Side-chain replacements in a nanobody against a Corynebacterium transcriptional regulator

The target, a transcriptional regulator from Corynebacterium: MTNSTSQPSGTAMRPQTAAKKLGIYLPATPESFRDGAITHAQLRELQNDPPQWLQELRREGPHPRPVVAQKLGISVTALKKNDLDRPLTTAEIKDLLADQPEWLRAARTQLAQSREEAAKPESSDQQASKEA

The starting nanobody: ELQLVESGGGLVQAGGSLTVSCAASGRTISDYAMGWSRQAPGKERELVAGITRNGRTNYADSVKGRFTISRDNAKNTLYLQMNSLKPEDTAMYYCAASKARSTSYLYRAFFSYWGQGTQVTVSG

Folding the sequences together gives this model.
Amino acid sequence: MTNSTSQPSGTAMRPQTAAKKLGIYLPATPESFRDGAITHAQLRELQNDPPQWLQELRREGPHPRPVVAQKLGISVTALKKNDLDRPLTTAEIKDLLADQPEWLRAARTQLAQSREEAAKPESSDQQASKEA
Amino acid sequence: ELQLVESGGGLVQAGGSLTVSCAASGRTISDYAMGWSRQAPGKERELVAGITRNGRTNYADSVKGRFTISRDNAKNTLYLQMNSLKPEDTAMYYCAASKARSTSYLYRAFFSYWGQGTQVTVSG
């Protein structure tokens, strides 16, 4: 404990990495979270005893792009294609899911079909898609 | 089910004004966020104006200060007042609606209900 640079790899991480692990949108965090490296002990404490700001971000958003895509059941590419390559709140995500526009239904179907094909050991067309 | 029918399009000279209307039927528009999108030939459809269920409005930068969205719940009609029209405003204008309750800013991707559109052509 006399030398932080000799500590195991992963004892500290950049705020962006910590935000990714927490599933939160970094620009919406307090400055104290963003202004320095985050240790693994600090990350564990945030996860085990989340402060109010973290609870609110996880509950309400705004959510980062990968979390929005996950919650909508679509790819990040589909978000960008439809001009939703921005953070969305939980309420906005719920609105989209409750009354899905045609683009969203299509994008959700496409991702579900892609995951079904990827989970199969073999399909009649899988060889052709890999030969490109 | 909500149906939307636009009207009021036409030919207008640059610098002029025009109001397009969207008559709704089947449901009361007060229950919806609404907006106007436009599509010029060879371009993607873009949202130019939105109005939330609570009356908060948003506009594309290209039309701010020139266009005004409004609605009359008693007539179940949405309006777009377009002033200082330019040739680049030439497009098919579509009325759109969403059940979204929670956004303070409306994007094209939120709309599930669309009309067939009305053509606005700005000459000069």

The site ran from about K81 to W103 of the target, across helices and loops, and mixed hydrophobic residues (L84, L88, L96, W103) with acidic ones (D83, E92, D95, D99). The binder met it with its CDR3 loop. Numbering is sequential along each chain and follows no antibody scheme. All structures were computed, and every statement about binding is a prediction drawn from a modelled interface.

The first design combined T103R and F110N. Binder T103 had no steady contact, while F110 rested against target L88, E92 and L96. The predicted effect was strongly negative, so the start remained the working design. No reliable pose emerged. Trading a phenyl ring for a small polar amide beside two leucines probably cost hydrophobic packing, though T103R may have contributed.

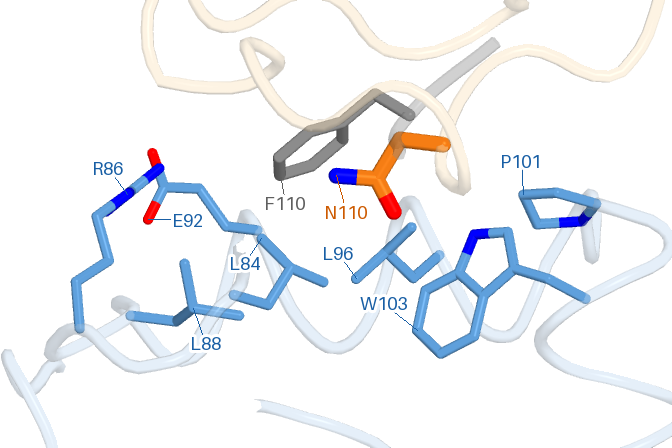
F110N laid onto the earlier pose near target L88, E92 and L96, with the old side chain gray, the new one orange and target residues blue. Here and below, any dashes link polar atoms that lie close in one sampled model; only those that persist from model to model count as bonds in the text.

Next came Y107W with A109L. Binder Y107 lay against target R86, and A109 touched target L84 and W103, with a backbone hydrogen bond to the latter. This pair came out far behind in the prediction and could not be placed with confidence. Both replacements added bulk, so crowding at either position was plausible.

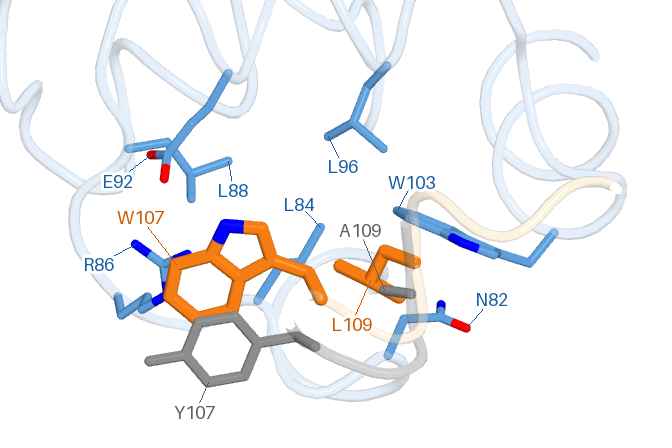
A109L and Y107W laid onto the earlier pose near target L84, R86 and W103.

Another design paired A109Q, at the alanine facing target L84 and W103, with F111W, at a ring that only grazed target P101. It was predicted to bind far more weakly, and its pose was uncertain. Glutamine may have been too long for the alanine's hydrophobic niche, but the tryptophan's share could not be separated.

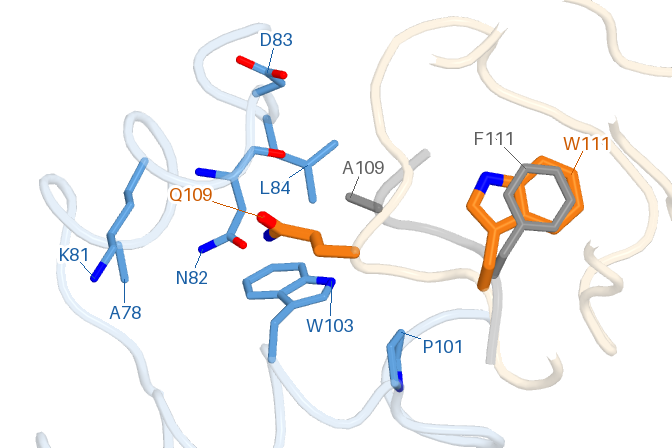
A109Q and F111W overlaid on the earlier pose near target L84, P101 and W103.

A109L was then combined with F110M, changing neighbours that together touched target L84, L88, E92, L96 and W103. The prediction put this design far behind, with no dependable pose. Both new side chains were hydrophobic, which suggested that this surface needed a particular size and shape as well.

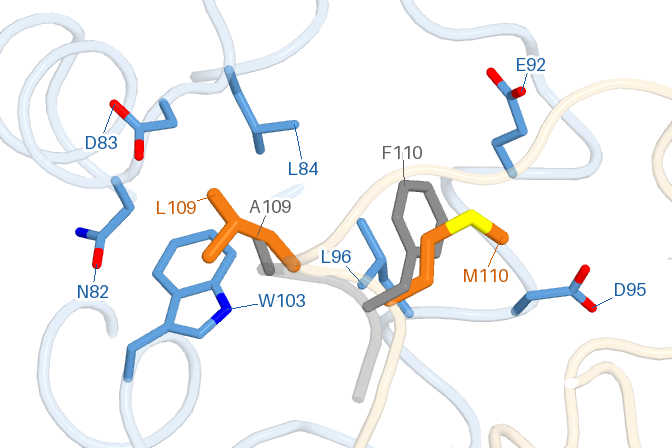
A109L and F110M with target L84, E92, L96 and W103.

R101H and Y113R came together. Binder R101 made a backbone hydrogen bond to target D95, and Y113 brushed target D99. The predicted effect was large and negative. There was no trustworthy pose to explain it, although histidine would have removed most of the positive charge beside target D95.

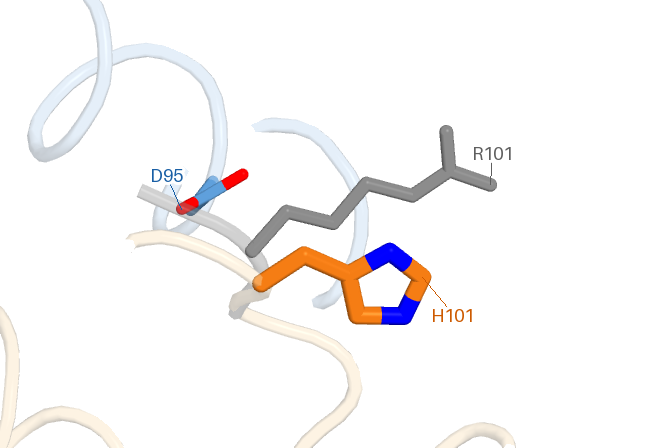
R101H laid onto the earlier pose beside target D95.

The next pair was N54D and K99R. Binder N54, in CDR2, had no consistent contact, while K99 leaned on target D99. This design came out ahead in the prediction and became the working design. Binder D54 still had no steady partner, but R99 kept the packing and added a backbone hydrogen bond to target D99. Binder S112 moved its hydrogen bond from that aspartate's backbone to its side chain and gained contact with target P101. Arginine's broad charged group may have suited this acidic loop, though neither replacement was tested alone.

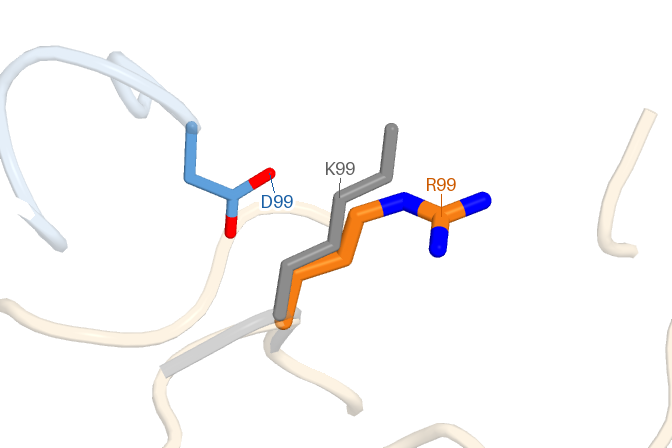
K99R beside target D99.

T103Y was tried on that background, where binder T103 now touched and hydrogen-bonded to target E92. The variant was predicted to bind much more weakly and gave no convincing pose. Tyrosine carries its hydroxyl much farther from the backbone than threonine does, so it probably could not reproduce that close contact.

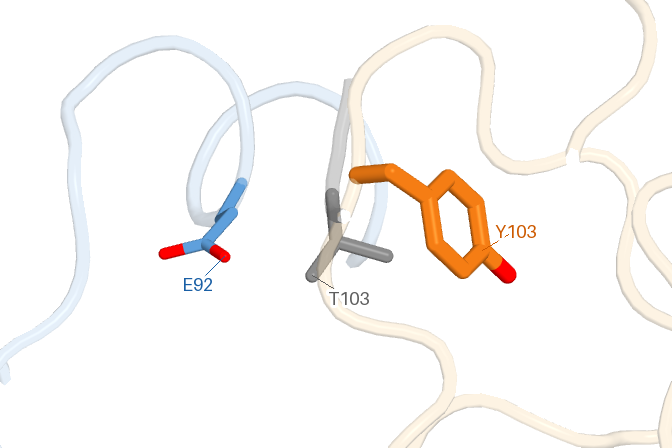
T103Y beside target E92.

S102V and T103E followed. Binder S102 touched target A91 and held D95 through backbone and side-chain hydrogen bonds, while binder T103 engaged target E92. The predicted effect was sharply negative, and the pose was unresolved. Valine had no hydroxyl to offer, and glutamate would have brought negative charge toward two acids. Either could have hurt.

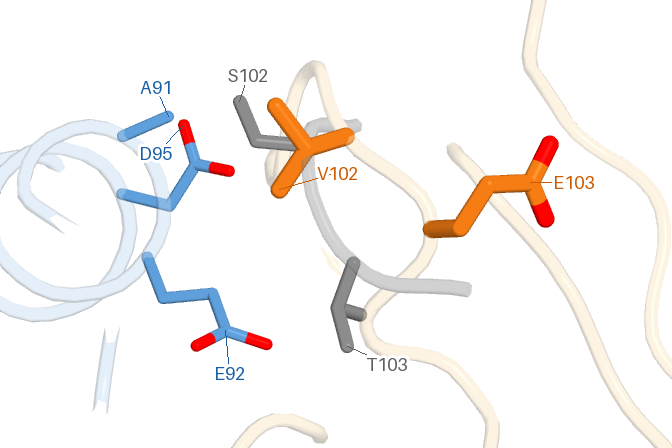
S102V and T103E with target A91, E92 and D95.

S102K changed only the serine facing target A91 and D95. It fell far behind in the prediction, without a reliable pose. A nearby aspartate was evidently not enough to make lysine useful. Its long, flexible chain may have carried the charge past target D95, but no contacts were available to confirm that.

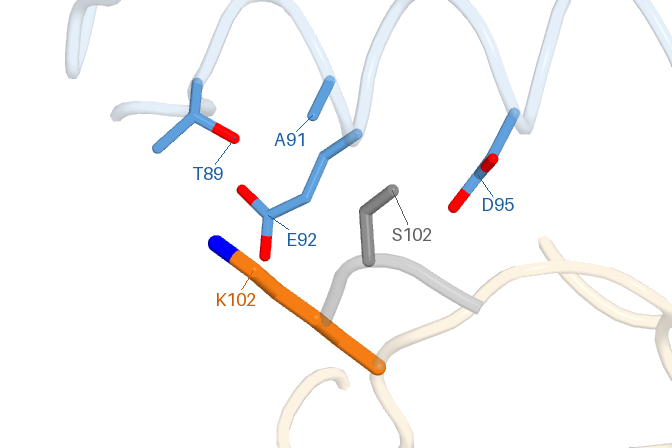
S102K overlaid on the earlier pose near target A91, E92 and D95.

S102Y was then paired with Y105R. The serine had the same partners, target A91 and D95, while binder Y105 had no regular contact. The pair was predicted to bind more tightly, and both replacements entered the working design. Binder Y102 lay against target A91, K94 and D95 and kept the backbone hydrogen bond to D95. Binder T103 gained its own backbone bond to that aspartate, and binder R105 just reached target E92. A flat ring covering more of the helix may have helped, as may extra positive charge near the acids, so the credit could not be assigned.

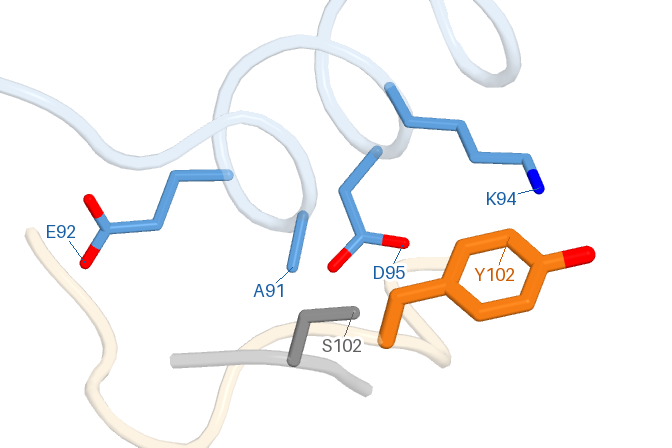
S102Y with target A91, E92, K94 and D95.

Y102H and A109F altered that new tyrosine on target A91, K94 and D95, together with the alanine against target L84 and W103. The predicted effect was heavily negative, with no credible placement. A phenyl ring probably overfilled the alanine's space, though histidine might also have given up some packing.

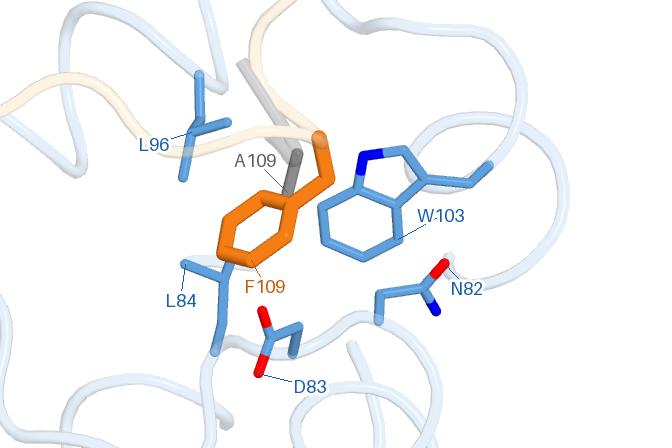
A109F laid onto the earlier pose near target L84, L96 and W103.

A100I replaced a binder alanine that touched target D95. The predicted effect was positive, and the isoleucine was carried into the working design. It reached target E92 as well as D95. Binder R99 gained a salt bridge to target D99, and binder R101 gained packing and a salt bridge with target D95. In exchange, binder Y102 and T103 lost their backbone bonds to D95, and Y102 also lost its packing there. The branched side chain probably filled spare room along the helix and settled the loop so that both arginines could pair with acids.

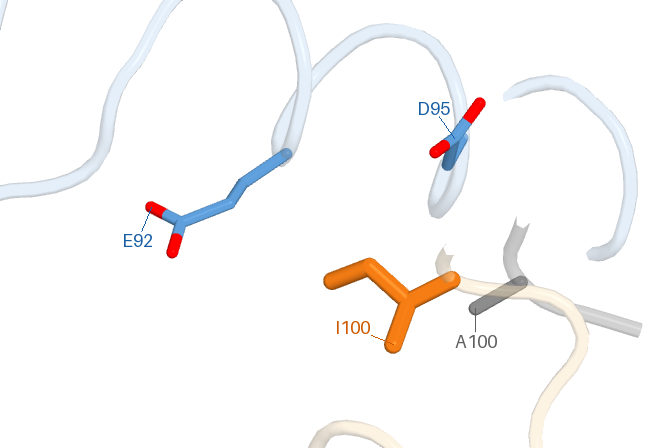
A100I with target E92 and D95.

A109L was next tested alone, at the alanine contacting target L84 and W103. It came out far behind the updated working design in the prediction, and no firm pose was found. Leucine here was therefore sufficient for a large predicted loss. Together with the glutamine and phenylalanine designs, this suggested room for little more than a methyl group.

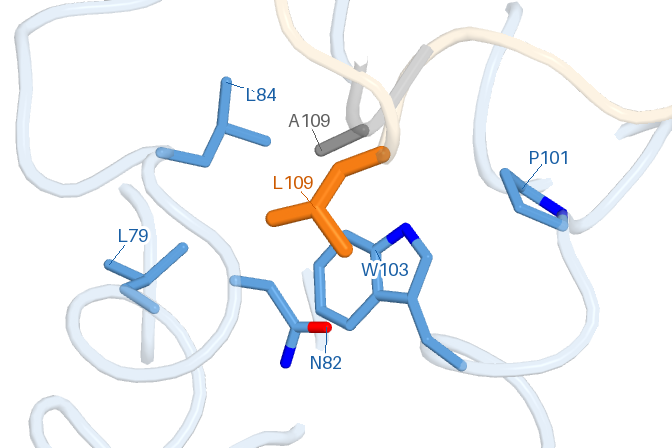
A109L overlaid on the earlier pose near target N82, L84 and W103.

S112G and Y113F each removed a hydroxyl. In the working design, binder S112 was again hydrogen-bonded to the backbone of target D99, while Y113 touched and hydrogen-bonded to the same residue. Predicted binding was much weaker, and the pose was doubtful. Losing those bonds was a likely cause, and glycine may also have loosened the loop.

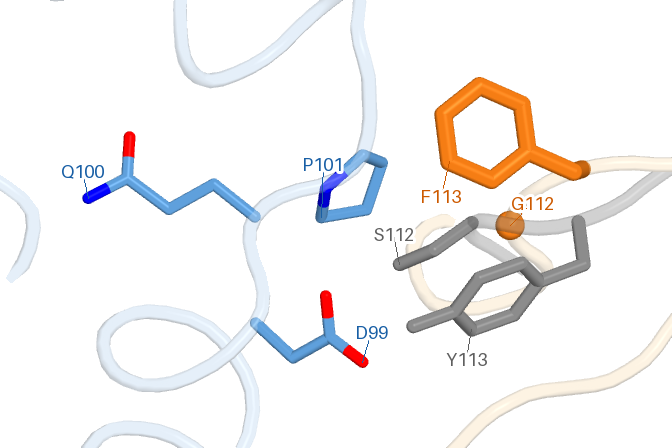
S112G and Y113F laid onto the earlier pose near target D99, Q100 and P101.

R99G with S112Y changed the binder arginine salt-bridged to target D99 and the serine bonded to its backbone. This design landed far behind in the prediction, with no secure placement. Glycine could not form the salt bridge, and tyrosine was probably too long to stand in for serine, but their effects were not separated.

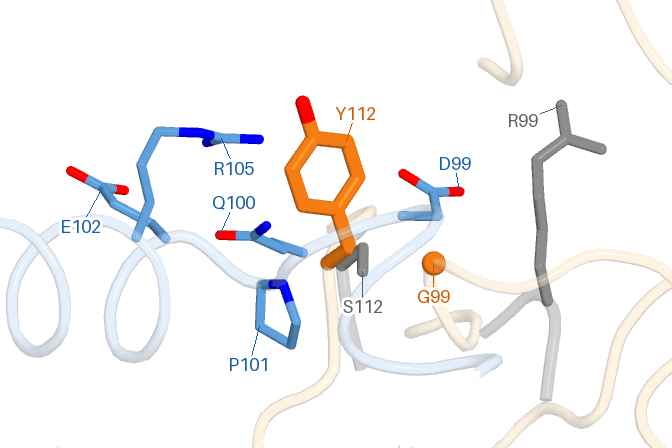
R99G and S112Y overlaid on the earlier pose near target D99, Q100 and P101.

R108N was combined with F111G. Binder R108 formed a salt bridge with target D83, and F111 made only glancing contact with target P101. The predicted effect was strongly negative, leaving no reliable pose. Neutral asparagine gave up the charge pair, and the phenylalanine may have supported the loop's shape despite touching so little of the target.

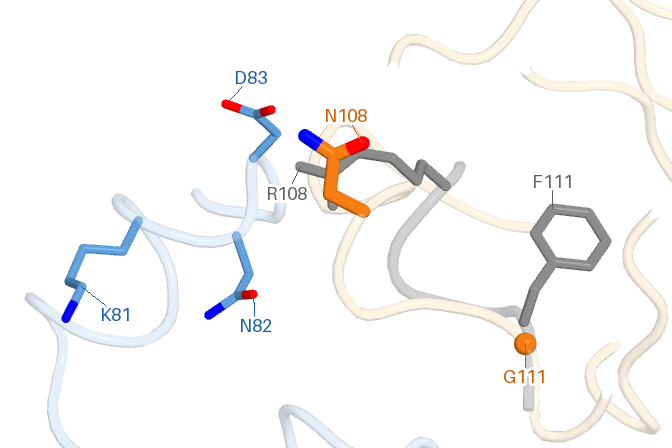
R108N and F111G laid onto the earlier pose near target K81, N82 and D83.

S112L changed only the serine bonded to the backbone of target D99. It was predicted to bind far more weakly and could not be positioned reliably. A leucine side chain cannot hydrogen-bond, so it probably left that backbone group without its partner.

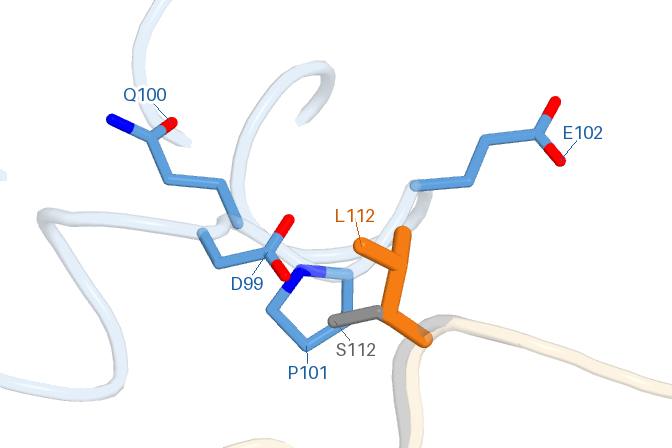
S112L overlaid on the earlier pose near target D99, Q100 and P101.

S112F put an aromatic ring in place of the same serine at target D99. It came out far behind in the prediction. The modelled ring lay against target D99, Q100 and P101, but the serine's hydrogen bond was gone and binder Y113 lost its packing on D99. Broader contact apparently did not make up for those losses.

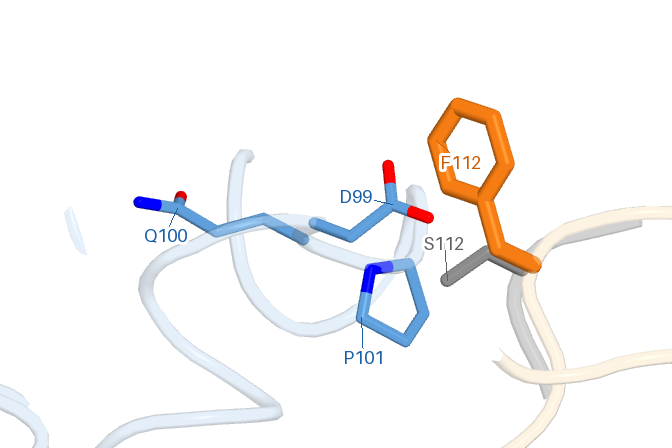
S112F with target D99, Q100 and P101.

The best design overall carried N54D, K99R, A100I, S102Y and Y105R. It had a confidently modelled interface and was predicted to bind far more tightly than the start.

Its sequence: ELQLVESGGGLVQAGGSLTVSCAASGRTISDYAMGWSRQAPGKERELVAGITRDGRTNYADSVKGRFTISRDNAKNTLYLQMNSLKPEDTAMYYCAASRIRYTSRLYRAFFSYWGQGTQVTVSG

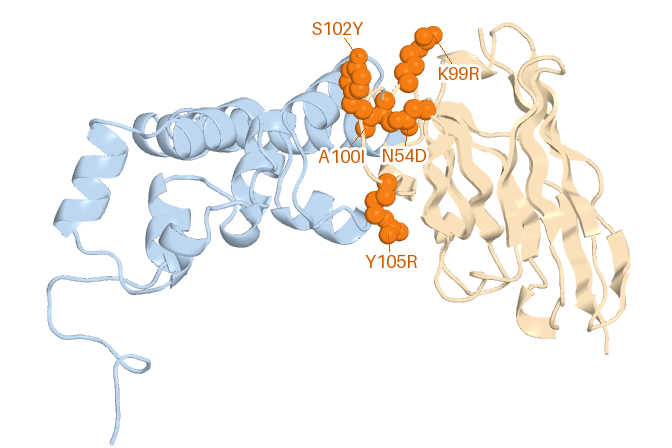
The whole final complex, with the target pale blue, the binder pale orange and side chains that differ from the start as orange spheres.

For this target, the predictions favored a CDR3 with a closely fitted hydrophobic center. Binder A109 stayed small against target L84 and W103, F110 covered target L84, L88 and L96, and Y107 lay on target L84 and R86. Around that center they favored arginines at binder positions 99, 101 and 108, paired with target D99, D95 and D83 respectively. They also favored short hydroxyl side chains at binder 103 and 112, for target E92 and D99, with binder Y113 adding a bond to D99. Extra bulk was favored as isoleucine at binder 100, and as tyrosine at 102 when accompanied by arginine at 105.

The clearest things to avoid in the binder, each predicted from single replacements, were leucine at 109, bulky hydrophobic residues at 112, tyrosine at 103 and lysine at 102. Designs that removed F110, Y107, Y113 or a salt-bridging arginine also fared badly in the predictions, though that evidence came only from paired replacements.